Edits to a nanobody directed at a Thermoflavifilum response regulator receiver domain

Target, from a Thermoflavifilum response regulator receiver domain-containing protein: MAQYPLKKIFLIDDDPIHQQIAVLMLQKAEVVKEVISFHEAQAALDYIRAHETEPEALPEVILLDLNMPVMDGWAFLDAFEQIRDGLLASVRIFIYTSSINYHDRLRAHQYPSVTGYLVKPLSREDIQRIADISHS

Starting binder, a 120-residue nanobody: EVQLVESGGGLVQPGGSLRLSCAASGFTHPILAMAWFRQAPGKEREFVAESAKGWTPLYGASVVGRFTMSRDDSKNTVYLQMNSLRAEDTAVYYCAALVRLAPRFYEMYWGQGTLVTVSS

Modelled complex:
Amino acid sequence: MAQYPLKKIFLIDDDPIHQQIAVLMLQKAEVVKEVISFHEAQAALDYIRAHETEPEALPEVILLDLNMPVMDGWAFLDAFEQIRDGLLASVRIFIYTSSINYHDRLRAHQYPSVTGYLVKPLSREDIQRIADISHS
Amino acid sequence: EVQLVESGGGLVQPGGSLRLSCAASGFTHPILAMAWFRQAPGKEREFVAESAKGWTPLYGASVVGRFTMSRDDSKNTVYLQMNSLRAEDTAVYYCAALVRLAPRFYEMYWGQGTLVTVSS
């Protein structure tokens, strides 16, 4: 059994407080060896494009906020679907949002890369669901 | 024939509890999610809860903390446990199934509804 279920998670969220809380919870739970935070969705996308053939640089899981300025989570999902092949095809996305609007939940179901829809704040049950990715 | 069959509705006093069931049958395409909605007289249909395999359940703001959704995949059945019921929970409760018919094409199927009345 691995000491850390996951090696790398990307956290894409413009809210610095939500970022800090999520990183702390993931680190305390020992779910992942490394969390890389992005405060802008475009920056995360640029990083992924630059490293798409480098397994060590790519995440196993992305936690993605929907409501972000400039490029929102939906625009990120659309862009990611256009490049999702090779090593990127195995990347799993959990939407991590304050939205309880069912239209948002329904829309999320339409993206094959989305594996879950988590409502802020991150719970222990949510953390366990993320950790369980390593067993599937 | 596609069917969603709700049961468990009835009359209950404020503060009471009810458990609704919805059994799905006859679906030839994958069911992505099952959900509960409700409609009170003179109001628009309101989202109550949704469950999907591998996803955390989602609840509407008016019921979170009081209602709990669960599923029995072996029976293609979902349940809605409604606790601490209030008069404003009086409504017809509808089961719904979200079905993927093709990549990025889905359709929502609805049951006939079950009446819940919360009254002294």
């Amino acid at each position: 059994m691995a000491q850390y279920p996951l090696k790398k998670i990307f956290l894409i969220d413009d809210d610095p407080i939500h970022q800090q809380i999520a990183v702390l919870m993931l680190q305390k739970a020992e779910v992942v060896k490394e969390v890389i935070s992005f405060h802008e969705a475009q920056a995360a996308l640029d990083y992924i494009r630059a490293h798409e053939t480098e397994p060590e640089a790519l995440p196993e899981v992305i936690l993605l906020d929907l409501n972000m300025p400039v490029m929102d989570g939906w625009a990120f999902l659309d862009a990611f679907e256009q490049i999702r092949d090779g090593l990127l095809a195995s990347v799993r996305i959990f939407i991590y949002t304050s939205s309880i609007n069912y239209h948002d939940r329904l829309r999320a179901h339409q993206y094959p890369s989305v594996t879950g829809y988590l409502v802020k704040p991150l719970s222990r049950e949510d953390i366990q669901r993320i950790a369980d990715i390593s067993h599937s | 024939e596609v069917q969603l069959v709700e049961s468990g509705g009835g009359l209950v006093q404020p503060g009471g509890s009810l458990r609704l069931s919805c059994a799905a049958s006859g679906f030839t395409h994958p069911i992505l999610a099952m959900a509960w909605f409700r409609q009170a007289p003179g109001k628009e249909r309101e989202f109550v809860a949704e469950s999907a395999k591998g996803w955390t359940p989602l609840y509407g703001a008016s019921v979170v903390g009081r209602f709990t959704m669960s599923r029995d995949d072996s029976k293609n059945t979902v349940y809605l446990q409604m606790n601490s019921l209030r008069a404003e929970d009086t409504a017809v409760y509808y089961c719904a199934a979200l079905v993927r018919l093709a990549p990025r094409f889905y359709e929502m199927y609805w049951g006939q509804g079950t009446l819940v009345t919360v009254s002294s």

The site spans a target helix carrying Tyr102, Arg105, His109 and Gln110, a strand around Tyr117, and a second helix carrying Asp126 and Arg129. The starting binder engages it mainly through CDR2, where Glu50 forms a salt bridge with target Arg105 and Trp55 lies against both the first helix and the strand. Framework and CDR3 residues add contacts along that helix.

Residues are numbered sequentially along each chain, without an antibody numbering scheme. All structures and binding outcomes here are computed, and none is measured. Each trial edits the baseline, meaning the best design so far, and is compared with it.

1. With G54F+F105K installed, the nanobody is predicted to be a superior binder. In CDR2, Gly54 offers only a backbone hydrogen bond to target Arg129, whereas Phe54 rests against target Phe94, Thr115, Arg129, Asp132 and Ile133. Nearby, binder Thr56 trades its hydrogen bond to Arg129 for bonds to the backbone of target Tyr117. CDR3 position 105 makes no lasting contact before or after, so the new ring is the likelier cause, though this trial does not separate the edits. Both enter the baseline.

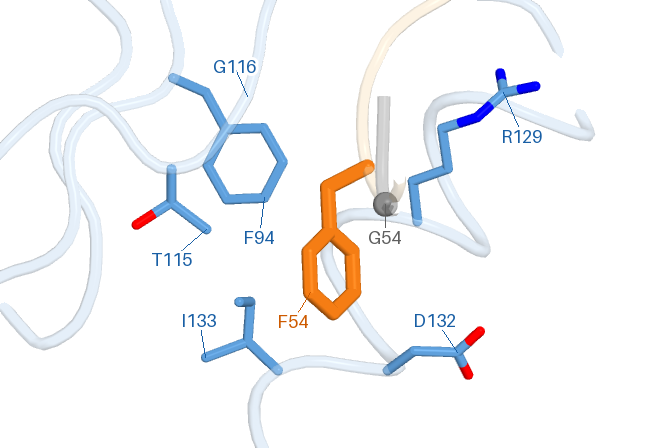
G54F, with the old side chain in gray, the new one in orange, and target residues including Phe94, Arg129 and Ile133 in blue. Here and below, any dashes link polar atoms that lie close in one sampled model; the text counts only contacts that most of the models share.

2. Predicted binding to the target after Y106I: greatly improved. Tyr106 in CDR3 lies against target His109 and Gln110 and hydrogen-bonds to their backbones. Ile106 keeps the packing without those bonds. A compact aliphatic side chain may fit this end of the helix more easily, but the contacts alone do not explain so large a gain. The edit is carried forward.

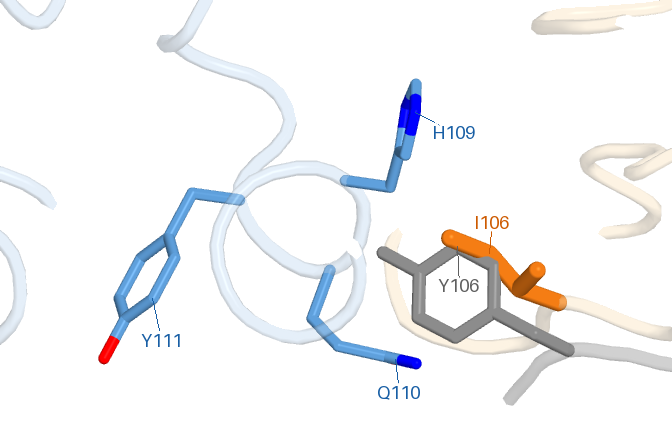
Y106I beside target His109, Gln110 and Tyr111.

3. Under P57Y+L98K, modelled binding is far worse. Leu98 in CDR3 covers target Leu106 and His109, and Lys98 exchanges that cover for a hydrogen bond to target Tyr102. CDR2 position 57 only grazes the target either way. Placing a charge against a largely nonpolar patch is a plausible cost, as is removing a proline that may shape the loop. Neither edit is kept.

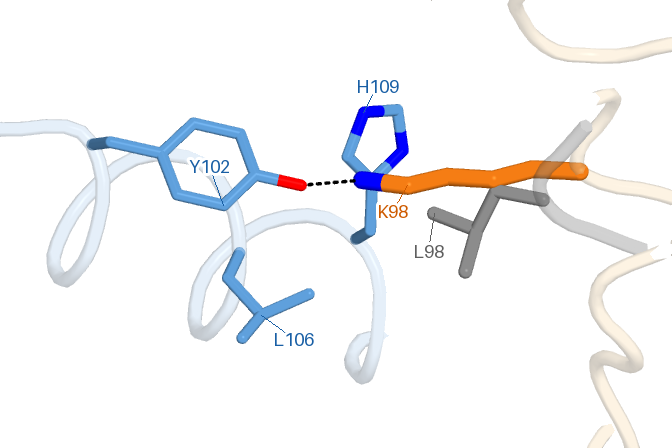
L98K with target Tyr102, Leu106 and His109.

4. All told, the A52D+F54I variant is predicted to bind much more weakly. Ile54 loses the ring's packing and makes only a backbone hydrogen bond to target Arg129, while binder Thr56 releases the target strand and also bonds to Arg129. CDR2 position 52 just brushes target His109 before and after. Hydrophobicity alone seems insufficient at position 54, although the added aspartate may share the blame. The baseline stands.

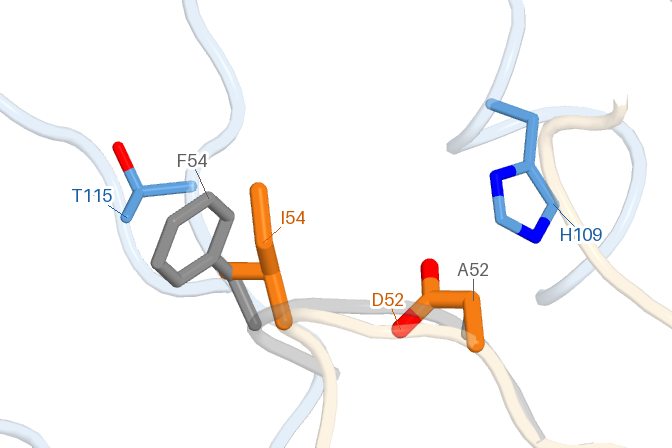
A52D+F54I near target His109 and Thr115, with the old binder overlaid on the new pose.

5. The T56G variant is expected to lose much of its affinity. Thr56 pairs backbone to backbone with target Tyr117, sits against Val119, and hydrogen-bonds to Asp126 and to the main chain of Tyr117 and Val119. Gly56 retains only a backbone bond to target Arg105, and binder Phe54 slips off target Phe94 and Arg129. This single edit suggests that threonine's hydroxyl and branched shape fasten CDR2 to the strand. Thr56 stays.

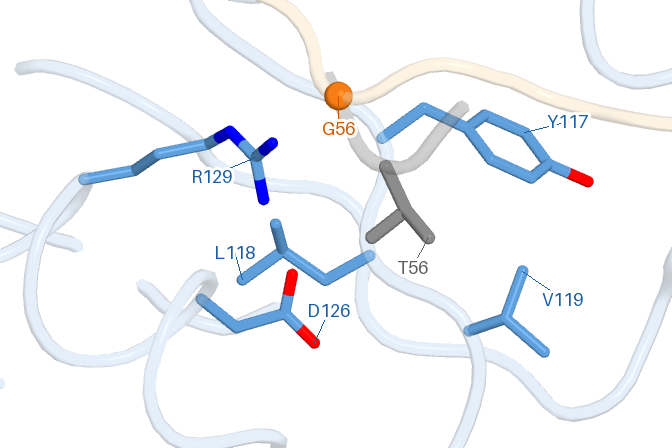
T56G with target Tyr117, Val119 and Asp126.

6. With T56F+L58F installed, the design is modelled as a far inferior binder. Phe56 reaches target Leu118, Glu125, Asp126 and Arg129 but forfeits threonine's bonds to the strand, and binder Phe54 loses much of its packing. Phe58, also in CDR2, keeps leucine's contacts with target Ile100, Tyr102 and Arg105 and adds Asn101 and Tyr117. The extra surface apparently cannot repay the lost hydrogen bonds. Both edits are dropped.

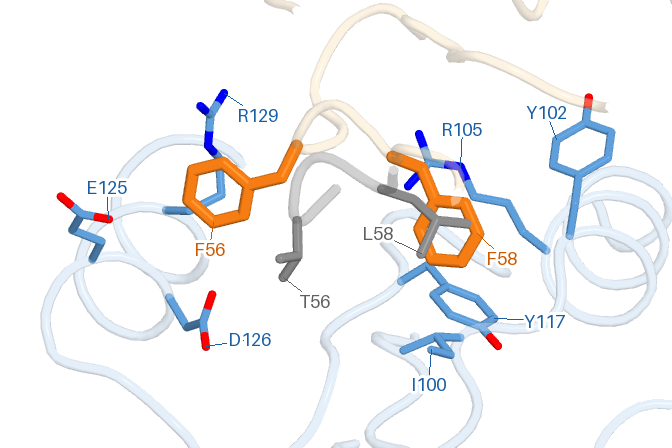
T56F+L58F among target Ile100, Tyr102, Arg105, Tyr117, Asp126 and Arg129.

7. Computed binding after F54K+R100L: sharply reduced. Lys54, like isoleucine, makes only a backbone bond to target Arg129, and binder Thr56 again loses its bonds to the strand. In CDR3, Arg100 hydrogen-bonds to the backbone of target His109 and leans on Pro112, whereas Leu100 finds no stable partner. Either loss could matter, and the baseline is unchanged.

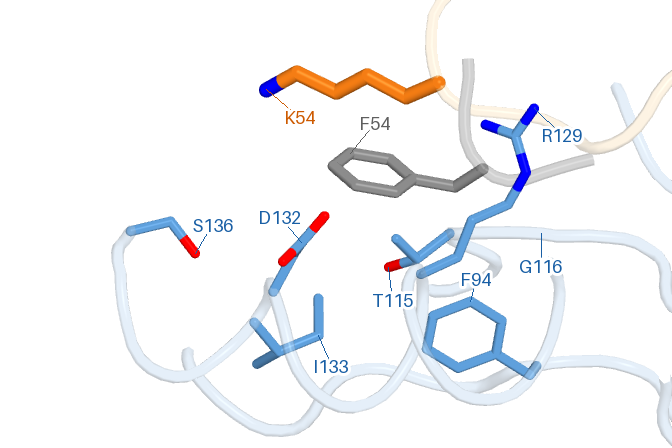
F54K with target Phe94, Thr115, Arg129, Asp132 and Ile133.

8. Under E50Q+K53N, predicted binding is much worse. Gln50 reduces the salt bridge with target Arg105 to a hydrogen bond and loses the bond to target His109, while binder Trp55 parts from target Val114. CDR2 position 53 hardly meets target Thr115 in either form. Because glutamine is nearly the same shape as glutamate, the missing charge is the probable cause, though it is not tested alone. Neither edit is retained.

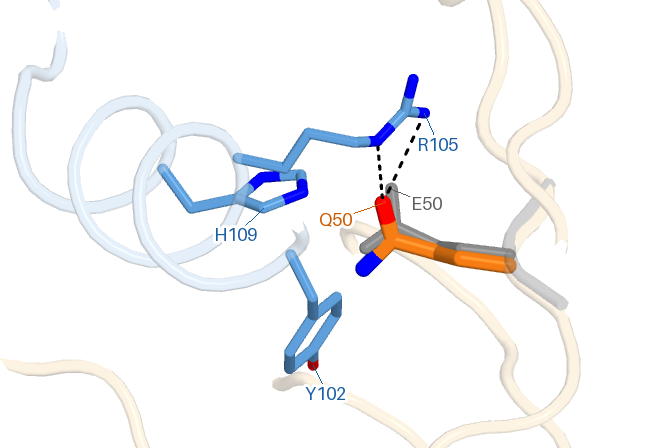
E50Q with target Tyr102, Arg105 and His109.

9. All told, the A35P+I106V variant is computed to bind more strongly. Pro35 in CDR1 lightly touches target Tyr102, where alanine has no steady contact, and binder Glu50 gains a hydrogen bond to that tyrosine. Val106 stays against target Gln110 but leaves His109. These small shifts do not clearly explain the gain or assign it to either edit. Both join the baseline.

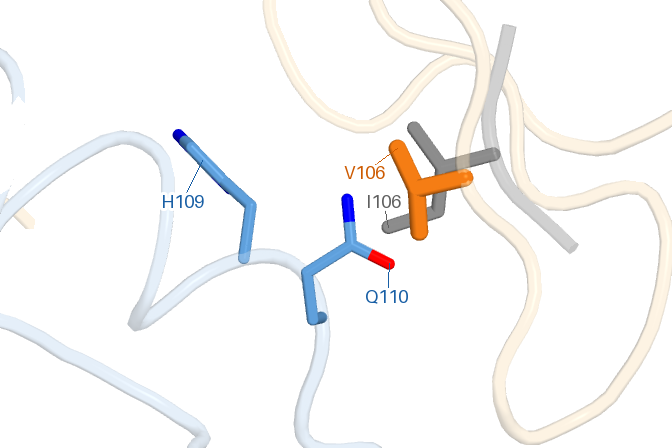
I106V beside target His109 and Gln110.

10. The F54G variant is predicted to suffer a large loss of affinity. Baseline Phe54 packs across the patch around target Phe94 and Ile133 and also makes a backbone bond with target Tyr117. Glycine merely skims the area. This reversion isolates position 54 and supports the inference that the ring drives the gain in trial 1. Phe54 remains.

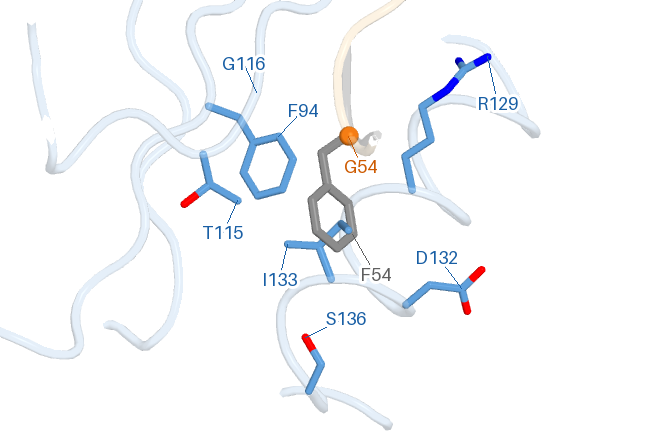
F54G with target Phe94, Thr115, Arg129, Asp132 and Ile133.

11. With F54I+L58D installed, the nanobody is expected to be a far poorer binder. Ile54 scarcely reaches target Thr115, and binder Thr56 loses its bonds to the strand. Asp58 forms salt bridges with target Arg105 and Arg129 but gives up leucine's packing on target Ile100, Tyr102 and Arg105. The new charge pairs seem unable to offset these losses, and both edits are discarded.

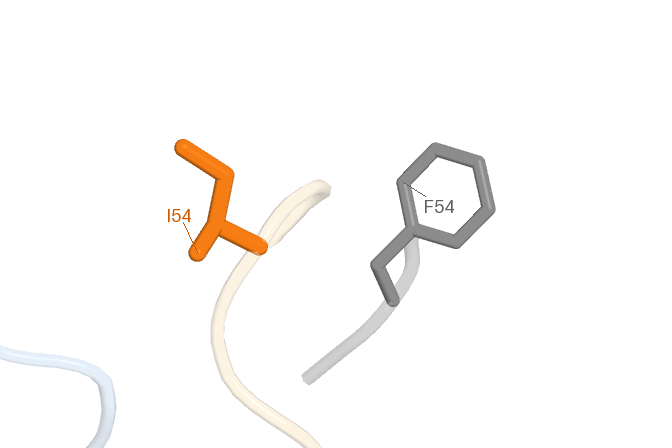
F54I, with the old binder overlaid on the new pose and no target residue near enough to draw.

12. Modelled binding after E50D+T56P: greatly reduced. The shorter Asp50 keeps the salt bridge with target Arg105 but no longer reaches Tyr102 or His109. Pro56 contacts target Leu118 and Arg129, yet it has neither a hydroxyl nor a backbone NH to donate, and the bonds to the target strand and Asp126 disappear. Both edits plausibly contribute, and neither is kept.

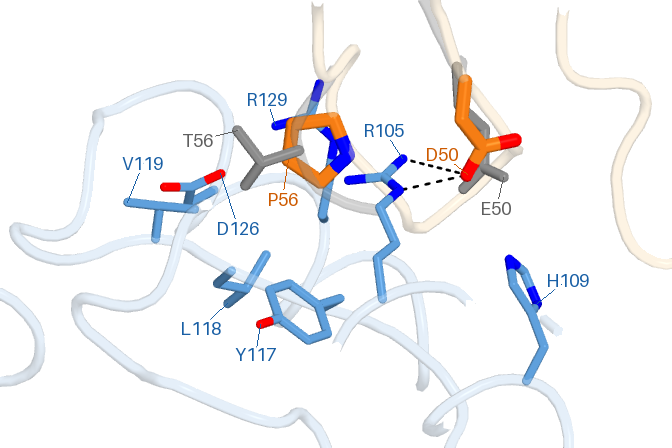
E50D+T56P with target Arg105, His109, Tyr117, Leu118 and Arg129.

13. Under A52G+R104K, predicted binding is essentially unaffected. Binder position 52 exchanges a glancing contact with target Arg105 for one with Arg129. In CDR3, Arg104 only grazes target Gln110, and Lys104 has no consistent contact. Both positions appear peripheral, and the baseline stays as it is.

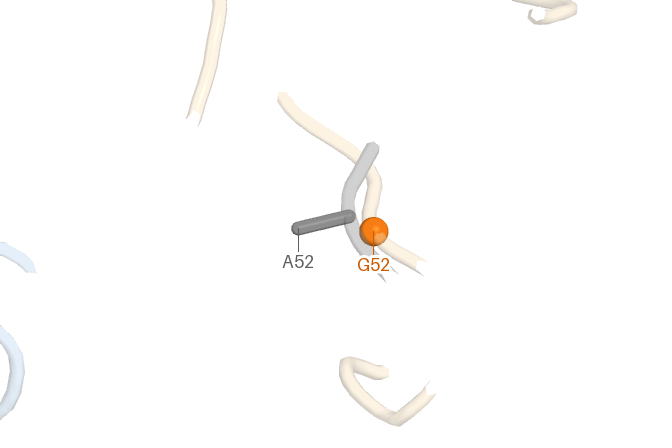
A52G, with no target residue close enough to show.

14. All told, the T56A+R100Y variant is predicted to bind more weakly. Ala56 keeps its backbone bonds to target Arg105 and Tyr117 but loses threonine's other contacts. Tyr100 loses arginine's bond to target His109 and only brushes Pro112, while binder Arg104 gains salt bridges with target Asp78 and Glu81. The surviving strand pairing or these new bridges may explain why the loss is milder than with T56G. The edits are not adopted.

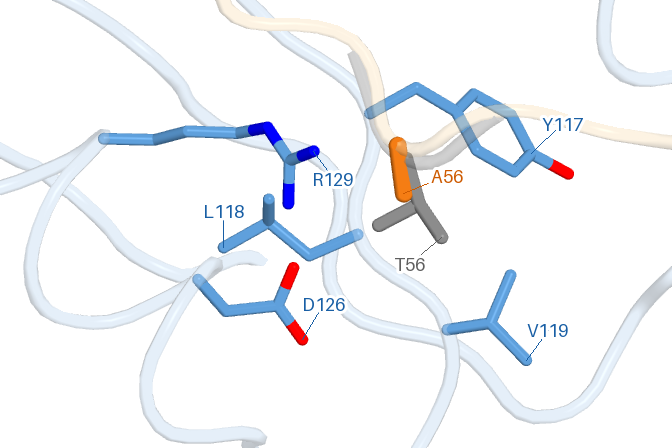
T56A with target Tyr117, Val119 and Asp126.

15. The R104H variant is expected to keep about the affinity of the baseline. His104 settles against target Glu81 and Pro112, in place of arginine's faint contact with target Gln110. Added packing at this edge of the site seems to bring little, and Arg104 is retained.

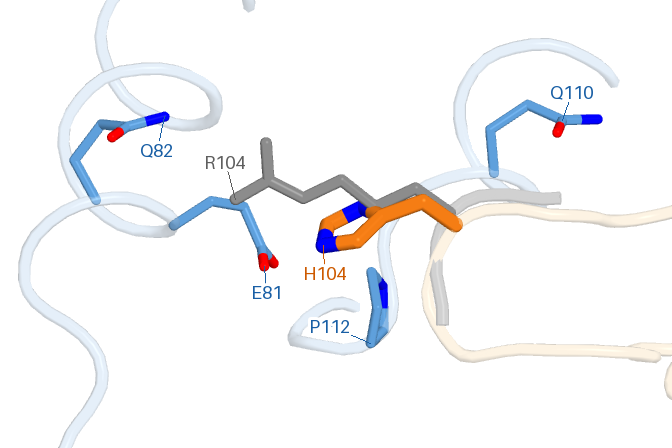
R104H with target Glu81, Gln82, Gln110 and Pro112.

The best design overall comes from trial 9 and differs from the start by A35P+G54F+F105K+Y106V. It is predicted to bind far better than the starting nanobody, and its interface is modelled with confidence.

Final binder: EVQLVESGGGLVQPGGSLRLSCAASGFTHPILAMPWFRQAPGKEREFVAESAKFWTPLYGASVVGRFTMSRDDSKNTVYLQMNSLRAEDTAVYYCAALVRLAPRKVEMYWGQGTLVTVSS

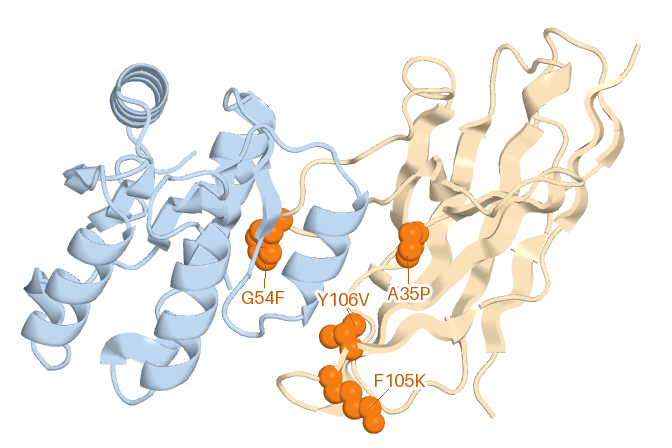
The final complex, with the target in pale blue, the binder in pale orange, and side chains that differ from the start as orange spheres.

The predictions favor a binder anchored through CDR2. Position 54 does best with phenylalanine, whose ring spans the patch around target Phe94 and Ile133, and position 56 with threonine, which hydrogen-bonds to the target strand and Asp126. Glutamate at position 50 supplies both the charge for target Arg105 and the reach for Tyr102 and His109. Binder Trp55 and framework Phe37 and Phe47 also pack against the target, but no trial tests them.

In CDR3, the predictions favor a compact, branched aliphatic residue over tyrosine at position 106. Binder Leu58, Leu98 and Arg100 appear worth keeping, although they are only edited alongside other positions, while position 104 tolerates lysine or histidine. The changes to avoid are glycine, isoleucine or lysine at 54, loss of threonine at 56, a neutral or shorter side chain at 50, and probably charges in place of the two packing leucines.